Student: What surface does the binder cover? The target is a metallopeptidase domain-containing protein from a marine sediment metagenome, possibly just one domain of it.

The target sequence is MKTIKIGCIDYAVDIVALLEDDERNEIFGQVAYDESKIRILDRLAPQAKIATLWHEVIHAILIEAGFTGDHDEHMVSAIAHGISAVLKNNPKIEIDANNQ

The starting 82-residue minibinder is SLQLLIEDIEFFLKGLISYAKNKGIKLSSEKFAKIFSSDELEEELAELLREAMKEVKGKNYKERKKIMEKKTDKFIEKYFGQ

Structure prediction before any mutation:
């Protein structure tokens, strides 16, 4: 089980077979601040799991930063997409991070 | 490691938010979308992250945070300080 530290919280990253919102709709990912947990849907393809993880990490960062504006999915998606594009178009960044 | 990248992104985002608070600027979903969709900003953010990865070798969390805060301030001055 993988742990990601954001601010003062260590989030446990769980890959789960079933993940739903309060209305029983399937969702791809979830950050549960009150449980210190990030959940990712197991059936996602590997690249989709990675993209979903970044999406949830951005949620957690914004919570930790005390962001007082709207913390909505459009904002999180824009940030996560931008970061994903940077990393995809500049693979040396991840290579260098993995060599640390 | 992935953790190092996550920490750098955390420091960068916190820097943007702190800048906006200090200037009385409201950061909205539209503003974030514009920041993170610009080709020019994509190139500069990539350079910032590449430079940060070079400088963090052998450094602890507080040292890496300080490095990223300096790089974020320079990024902000270039693109938002006018």
């Amino acid at each position: 089980m993988k742990t990601i530290k954001i601010g003062c919280i260590d989030y446990a990253v769980d890959i789960v077979a079933l993940l739903e919102d309060d209305e029983r709709n399937e969702i791809f990912g979830q950050v549960a601040y009150d449980e210190s947990k990030i959940r990712i849907l197991d059936r996602l393809a590997p690249q989709a799991k990675i993209a979903t993880l970044w999406h949830e990490v951005i949620h957690a960062i914004l919570i930790e930063a005390g962001f007082t504006g709207d913390h909505d999915e459009h904002m999180v998606s824009a940030i996560a997409h931008g970061i994903s594009a940077v990393l995809k178009n500049n693979p040396k960044i991840e290579i260098d991070a993995n060599n640390q | 490691s992935l953790q190092l990248l996550i920490e750098d992104i955390e420091f960068f985002l916190k820097g943007l938010i702190s800048y906006a608070k200090n200037k009385g600027i409201k950061l909205s979903s539209e503003k974030f979308a514009k920041i993170f969709s610009s080709d020019e900003l994509e190139e500069e953010l990539a350079e910032l992250l590449r430079e940060a990865m070079k400088e963090v070798k052998g450094k602890n969390y507080k040292e890496r945070k300080k490095i990223m805060e300096k790089k974020t301030d320079k990024f902000i001055e270039k693109y938002f300080g006018q």

Tutor: It covers a largely hydrophobic face of the target's helices, including W54, I61, I79 and V86, bordered by an N-terminal strand and the C-terminal tail. Everything said here about structures and binding is predicted by computation, and none of it is measured.

Student: The first trial changes the binder by F to Y at position 32, F to I at 36, R to M at 50 and K to I at 57. F32 packs against the target's F67, M75 and I79, and F36 against I79 and G82. R50 hydrogen-bonds to target N90 and touches I93, while K57 grazes Q100. What happens?

Tutor: It scores far below the starting design, which remains the parent sequence. The binder shifts: Y32 has no steady contact, I36 lies on target M75, M50 meets V86 and N90 without the hydrogen bond, and I57 grazes D96. Disrupted aromatic packing is a plausible cause, but the substitutions are not separated.

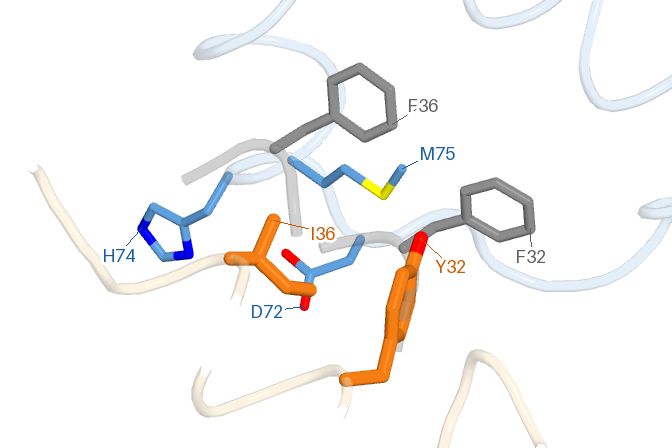
F to Y at 32 and F to I at 36 near target D72, H74 and M75, with old side chains gray (overlaid on the new pose), new ones orange and target residues blue. The close-ups each come from a single predicted structure, whose polar contacts are dashed; the discussion ignores those that don't recur across predictions.

Student: What about D to L at position 8, where the binder's aspartate has no steady target contact?

Tutor: It is predicted to bind more tightly and becomes the parent sequence. L8 has no steady contact either, so the interface offers no explanation. Leucine favors helices more than aspartate does and may steady the first helix.

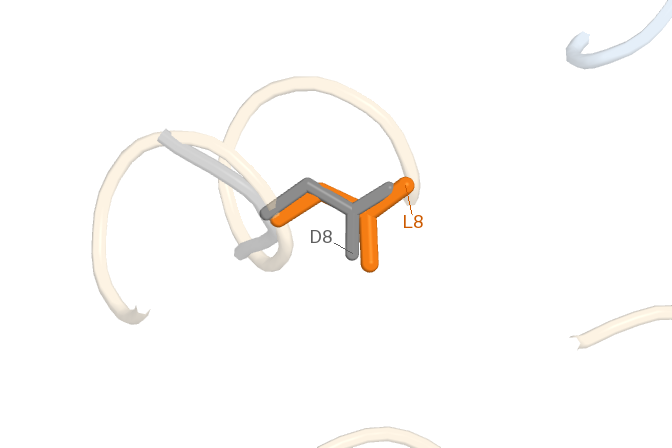
D to L at 8, with no target residue close enough to draw.

Student: Next is L to V at position 49, whose leucine rests on target I93.

Tutor: That underperforms the parent sequence in silico. V49 still touches I93, but binder M53 loses target D96. Valine is shorter and less suited to a helix, so it probably fills this spot less well.

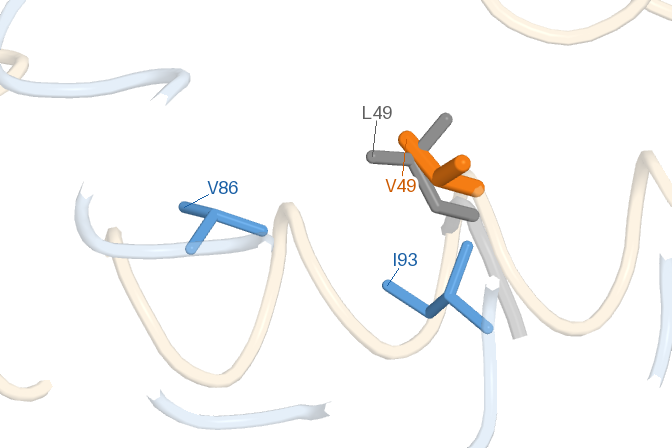
L to V at 49 beside target V86 and I93.

Student: Now take L to M at position 2, I to L at 9, E to D at 10 and I to V at 17. L2 touches target M1 and W54, I9 touches W54 and I83, and I17 touches A65 and F67. E10 lies against target I6 and I61 and hydrogen-bonds to the backbone of G7.

Tutor: The score is about level, so the parent sequence stays. L9 and V17 keep the same partners, and M2 meets target L53 and W54. D10 retains I61, loses the hydrogen bond and sits near the like-charged target E64. These conservative swaps seem tolerated together, though gains and losses could cancel.

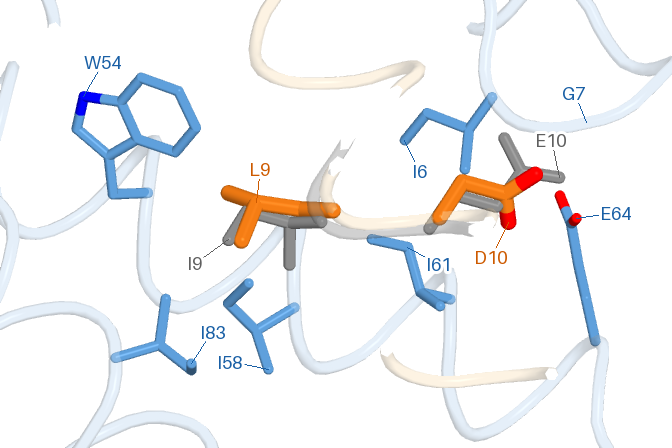
E to D at 10 and I to L at 9 among target G7, W54, I61, E64 and I83.

Student: Another trial combines E to T at position 10, L to I at 13, A to T at 46 and L to V at 49. E10 and L49 have the contacts just described, L13 packs against target I61 and I79, and A46 skims V86, N90 and I93.

Tutor: This variant is far inferior by the score. T10 keeps only target I61, I13 retains its partners, T46 makes glancing contacts, and V49 moves to target V86. Every new residue is beta-branched, which may strain the helices. V49 is already unfavorable alone, but the others' shares are unknown.

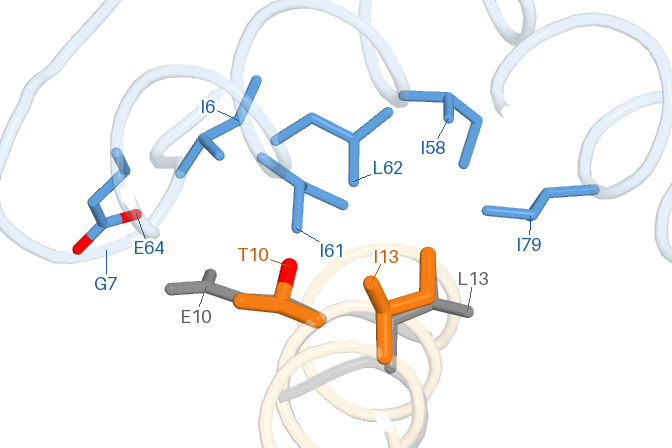
L to I at 13 and E to T at 10 near target G7, I61 and I79.

Student: How does K to Q at position 14 fare? The lysine lies against target E64.

Tutor: It scores about the same and is not kept. Q14 only brushes target A65, so the lysine's contact with E64 appears dispensable.

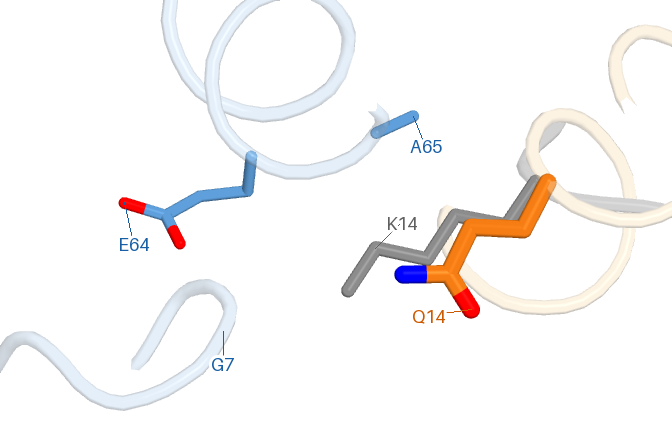
K to Q at 14 near target E64 and A65.

Student: And L to F at position 2, where the leucine touches target M1 and W54?

Tutor: Predicted binding is essentially unchanged, and L2 stays. F2 meets target L53 and W54, as methionine does. The spot seems to accept several hydrophobic shapes without rewarding bulk.

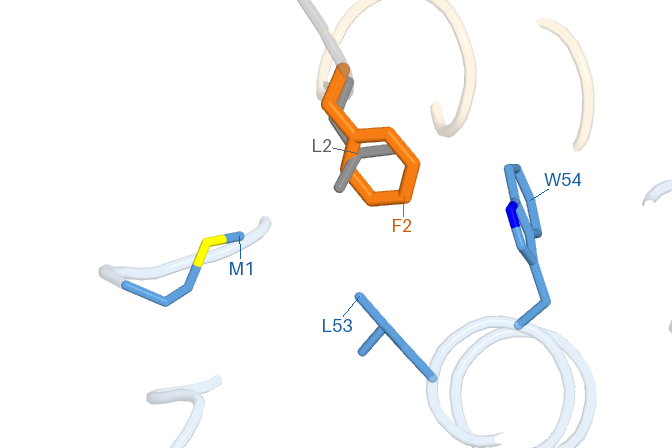
L to F at 2 beside target M1, L53 and W54.

Student: Consider Q to E at position 3, I to K at 6, S to E at 29 and R to K at 50. Q3 hydrogen-bonds to the backbone of target K5, and the binder's I6 packs against target I4, W54 and V57. S29 touches target D72 and M75, and R50 hydrogen-bonds to N90 and touches I93.

Tutor: The variant is predicted to bind much more weakly. E3 has no steady contact, and K50 keeps target I93 but loses the hydrogen bond. K6 lies against target M1, I4 and W54, and E29 against H74 and M75. A charge in the hydrophobic patch and the lost hydrogen bonds are likely costs, though none is isolated.

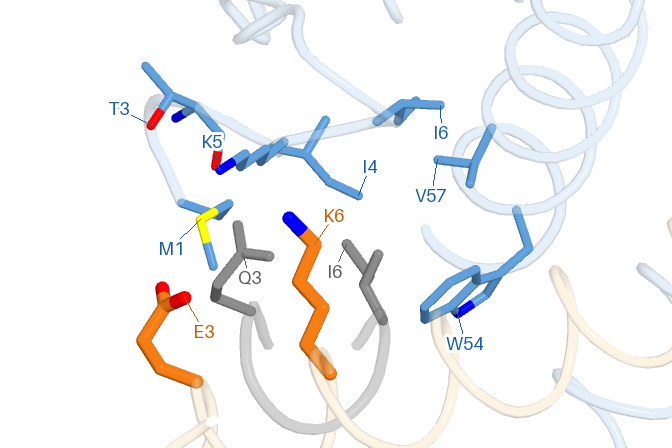
I to K at 6 and Q to E at 3 near target I4, K5, W54 and V57.

Student: What of K to N at position 57, a binder loop residue touching target Q100?

Tutor: It ties with the parent sequence and is not adopted. N57 also touches Q100, suggesting that this contact needs neither length nor charge.

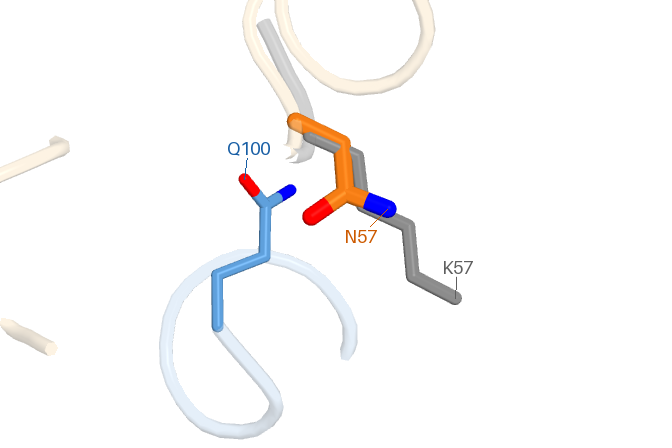
K to N at 57 beside target Q100.

Student: Then comes M to N at position 53. The methionine packs against target D96 and A97, and its backbone hydrogen-bonds to Q100.

Tutor: This scores below the parent sequence. Of those partners, N53 keeps only A97. A short polar side chain probably cannot cover the end of the target's helix as methionine does.

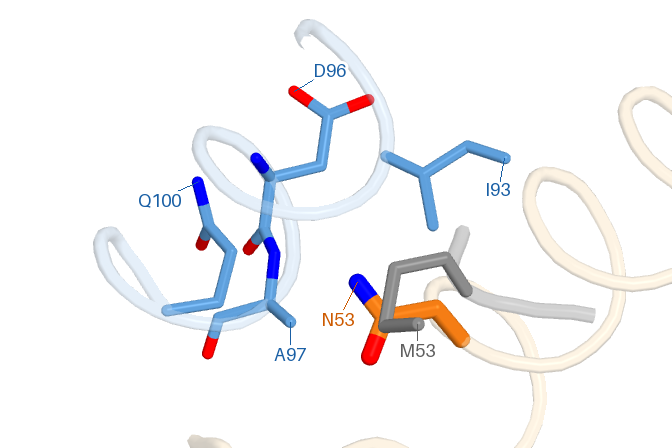
M to N at 53 near target I93, D96, A97 and Q100.

Student: What does L to N at position 27 do? This binder loop leucine only grazes target F67.

Tutor: It outperforms the parent sequence in silico and replaces it, carrying L8 along. N27 has no steady target contact, so the reason is unclear. Asparagine may suit the loop's shape or its exposure to water.

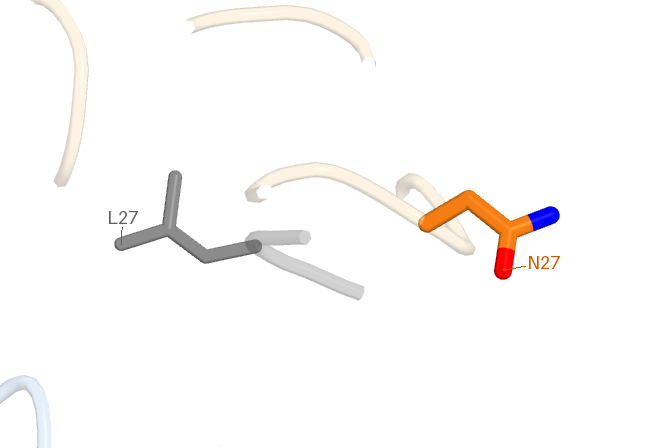
L to N at 27, with the old binder overlaid on the new pose and no target residue close enough to draw.

Student: Suppose we reverse a charge with E to K at position 42. The glutamate touches target V86 and N89 and hydrogen-bonds to N89.

Tutor: The score hardly moves, and E42 stays. K42 rests on target A85 and V86 without the hydrogen bond, so neither that bond nor the negative charge looks essential.

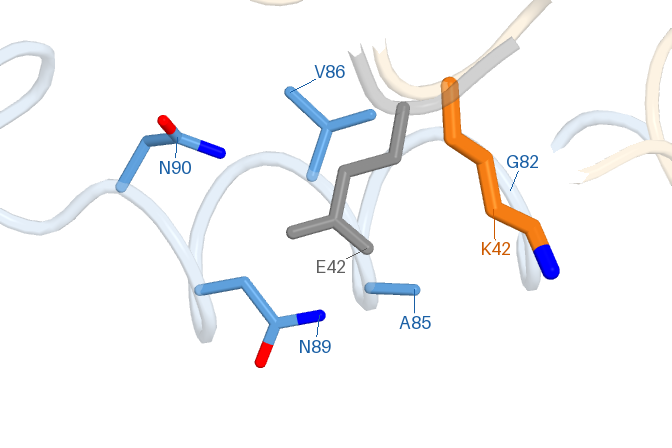
E to K at 42 near target A85, V86 and N89.

Student: K to Q at position 14 returns on the current parent sequence, where the lysine touches target E64 and A65.

Tutor: Again it scores about level and is dropped. Q14 only skims those residues, further suggesting that close contact here matters little.

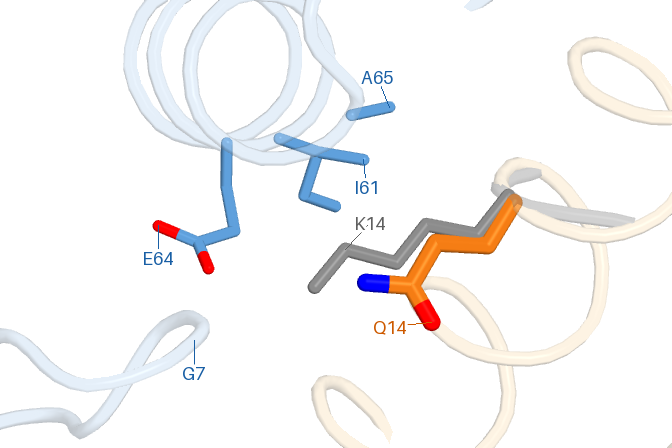
K to Q at 14 near target I61, E64 and A65.

Student: How about A to W at position 33, where the alanine touches target H74?

Tutor: By the score it is inferior. W33 lies on target M75 instead, and binder F36 loses target A78. The large ring may disturb the seating of the binder's second helix.

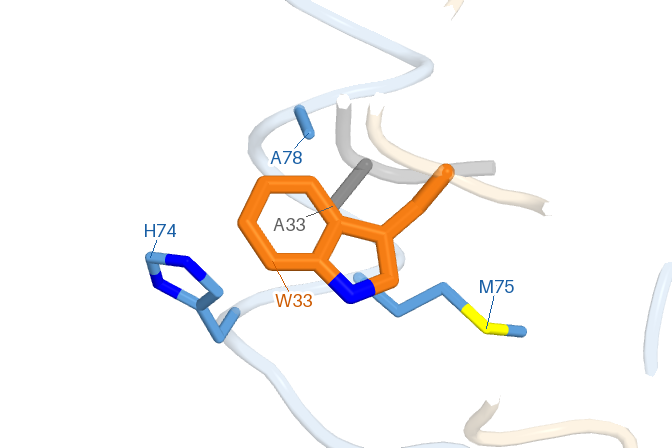
A to W at 33 near target H74, M75 and A78.

Student: Next is L to A at position 13. The leucine sits against target I58, I61 and I79.

Tutor: Predicted binding is far weaker. A13 just brushes I61, and although binder L16 now reaches target I79, that does not compensate. The smaller side chain likely leaves a hydrophobic hollow unfilled.

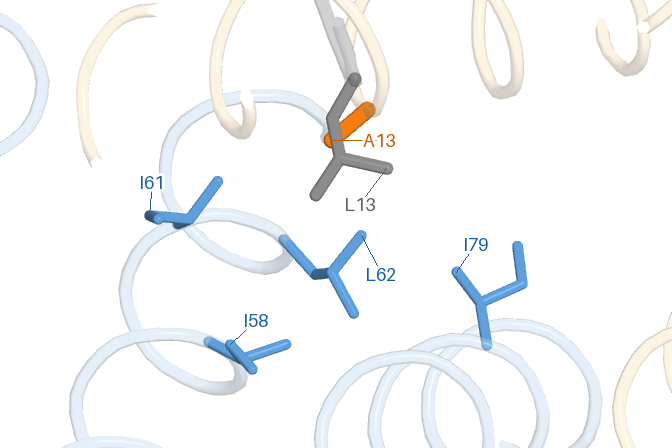
L to A at 13 among target I58, I61 and I79.

Student: And L to D at position 13, facing those same isoleucines?

Tutor: That also scores far below the parent sequence. D13 makes only glancing contact with them. Aspartate branches like leucine but is shorter and charged, so it probably packs poorly and is costly to bury.

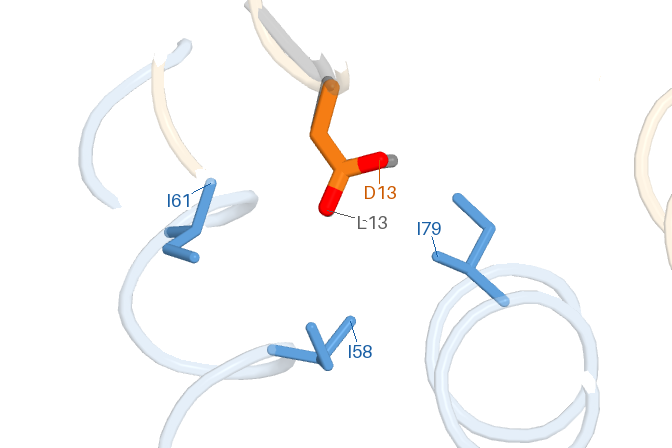
L to D at 13 among target I58, I61 and I79.

Student: K to N at position 57 also recurs, with the lysine still against target Q100.

Tutor: Once more the score is about equal, and K57 stays. N57 keeps Q100, while binder L4 and L5 lose contact with target A97 at no evident cost.

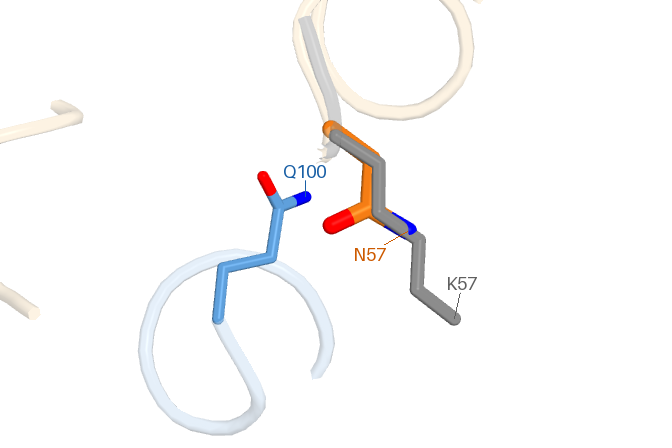
K to N at 57 next to target Q100.

Student: Now take N to E at position 22, K to R at 31, D to E at 39 and L to A at 41. None of these binder residues touches the target steadily.

Tutor: The combination scores above the parent sequence and is kept. The new residues have no steady contacts either. Elsewhere, binder S29 gains target D72, E42 trades target V86 for A85, and I17 loses target A65. These shifts do not clearly explain the gain. More stable helices might, but no single substitution can be credited.

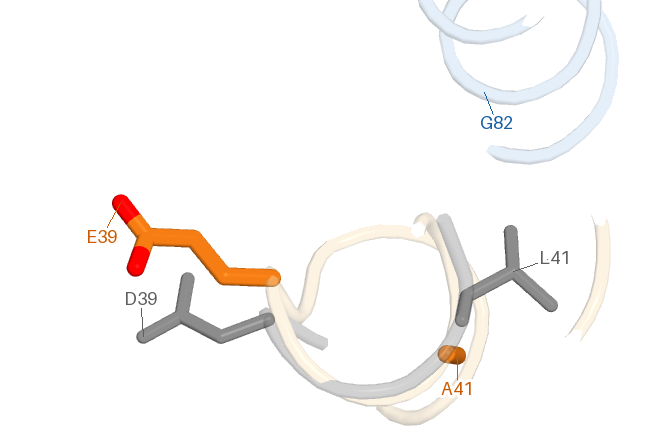
L to A at 41 and D to E at 39, with target G82 nearby.

Student: Which design is best overall?

Tutor: That one, with L8, E22, N27, R31, E39 and A41. It scores far above the start and has a confidently predicted interface.

Its sequence is SLQLLIELIEFFLKGLISYAKEKGIKNSSERFAKIFSSEEAEEELAELLREAMKEVKGKNYKERKKIMEKKTDKFIEKYFGQ

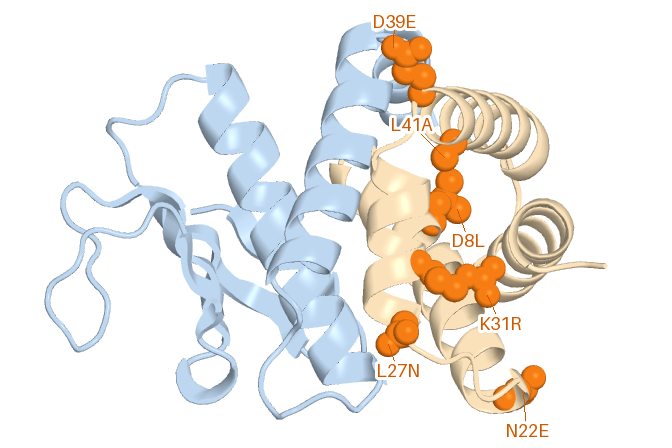
The whole final complex, with the target pale blue, the binder pale orange and side chains that differ from the start as orange spheres.

Student: So what does this target want from a binder?

Tutor: The predictions favor a hydrophobic core, most clearly leucine at binder position 13 against target I58, I61 and I79. They also favor leucine at 49 and methionine at 53 along target I93 to A97, and a small residue at 33. Binder I6 and I9 cover target W54, F32 and F36 cover M75 to I79, and Q3 and R50 supply hydrogen bonds, though these change only in groups, so their individual importance is uncertain. Positions 2, 14, 42 and 57 accept the alternatives tried.

The computed gains all come from substitutions without steady target contact, so the binder's own helices and loops deserve attention. The predictions argue against shrinking or charging position 13, shortening 49 or 53, putting bulk at 33 and, more tentatively, placing a charge at 6.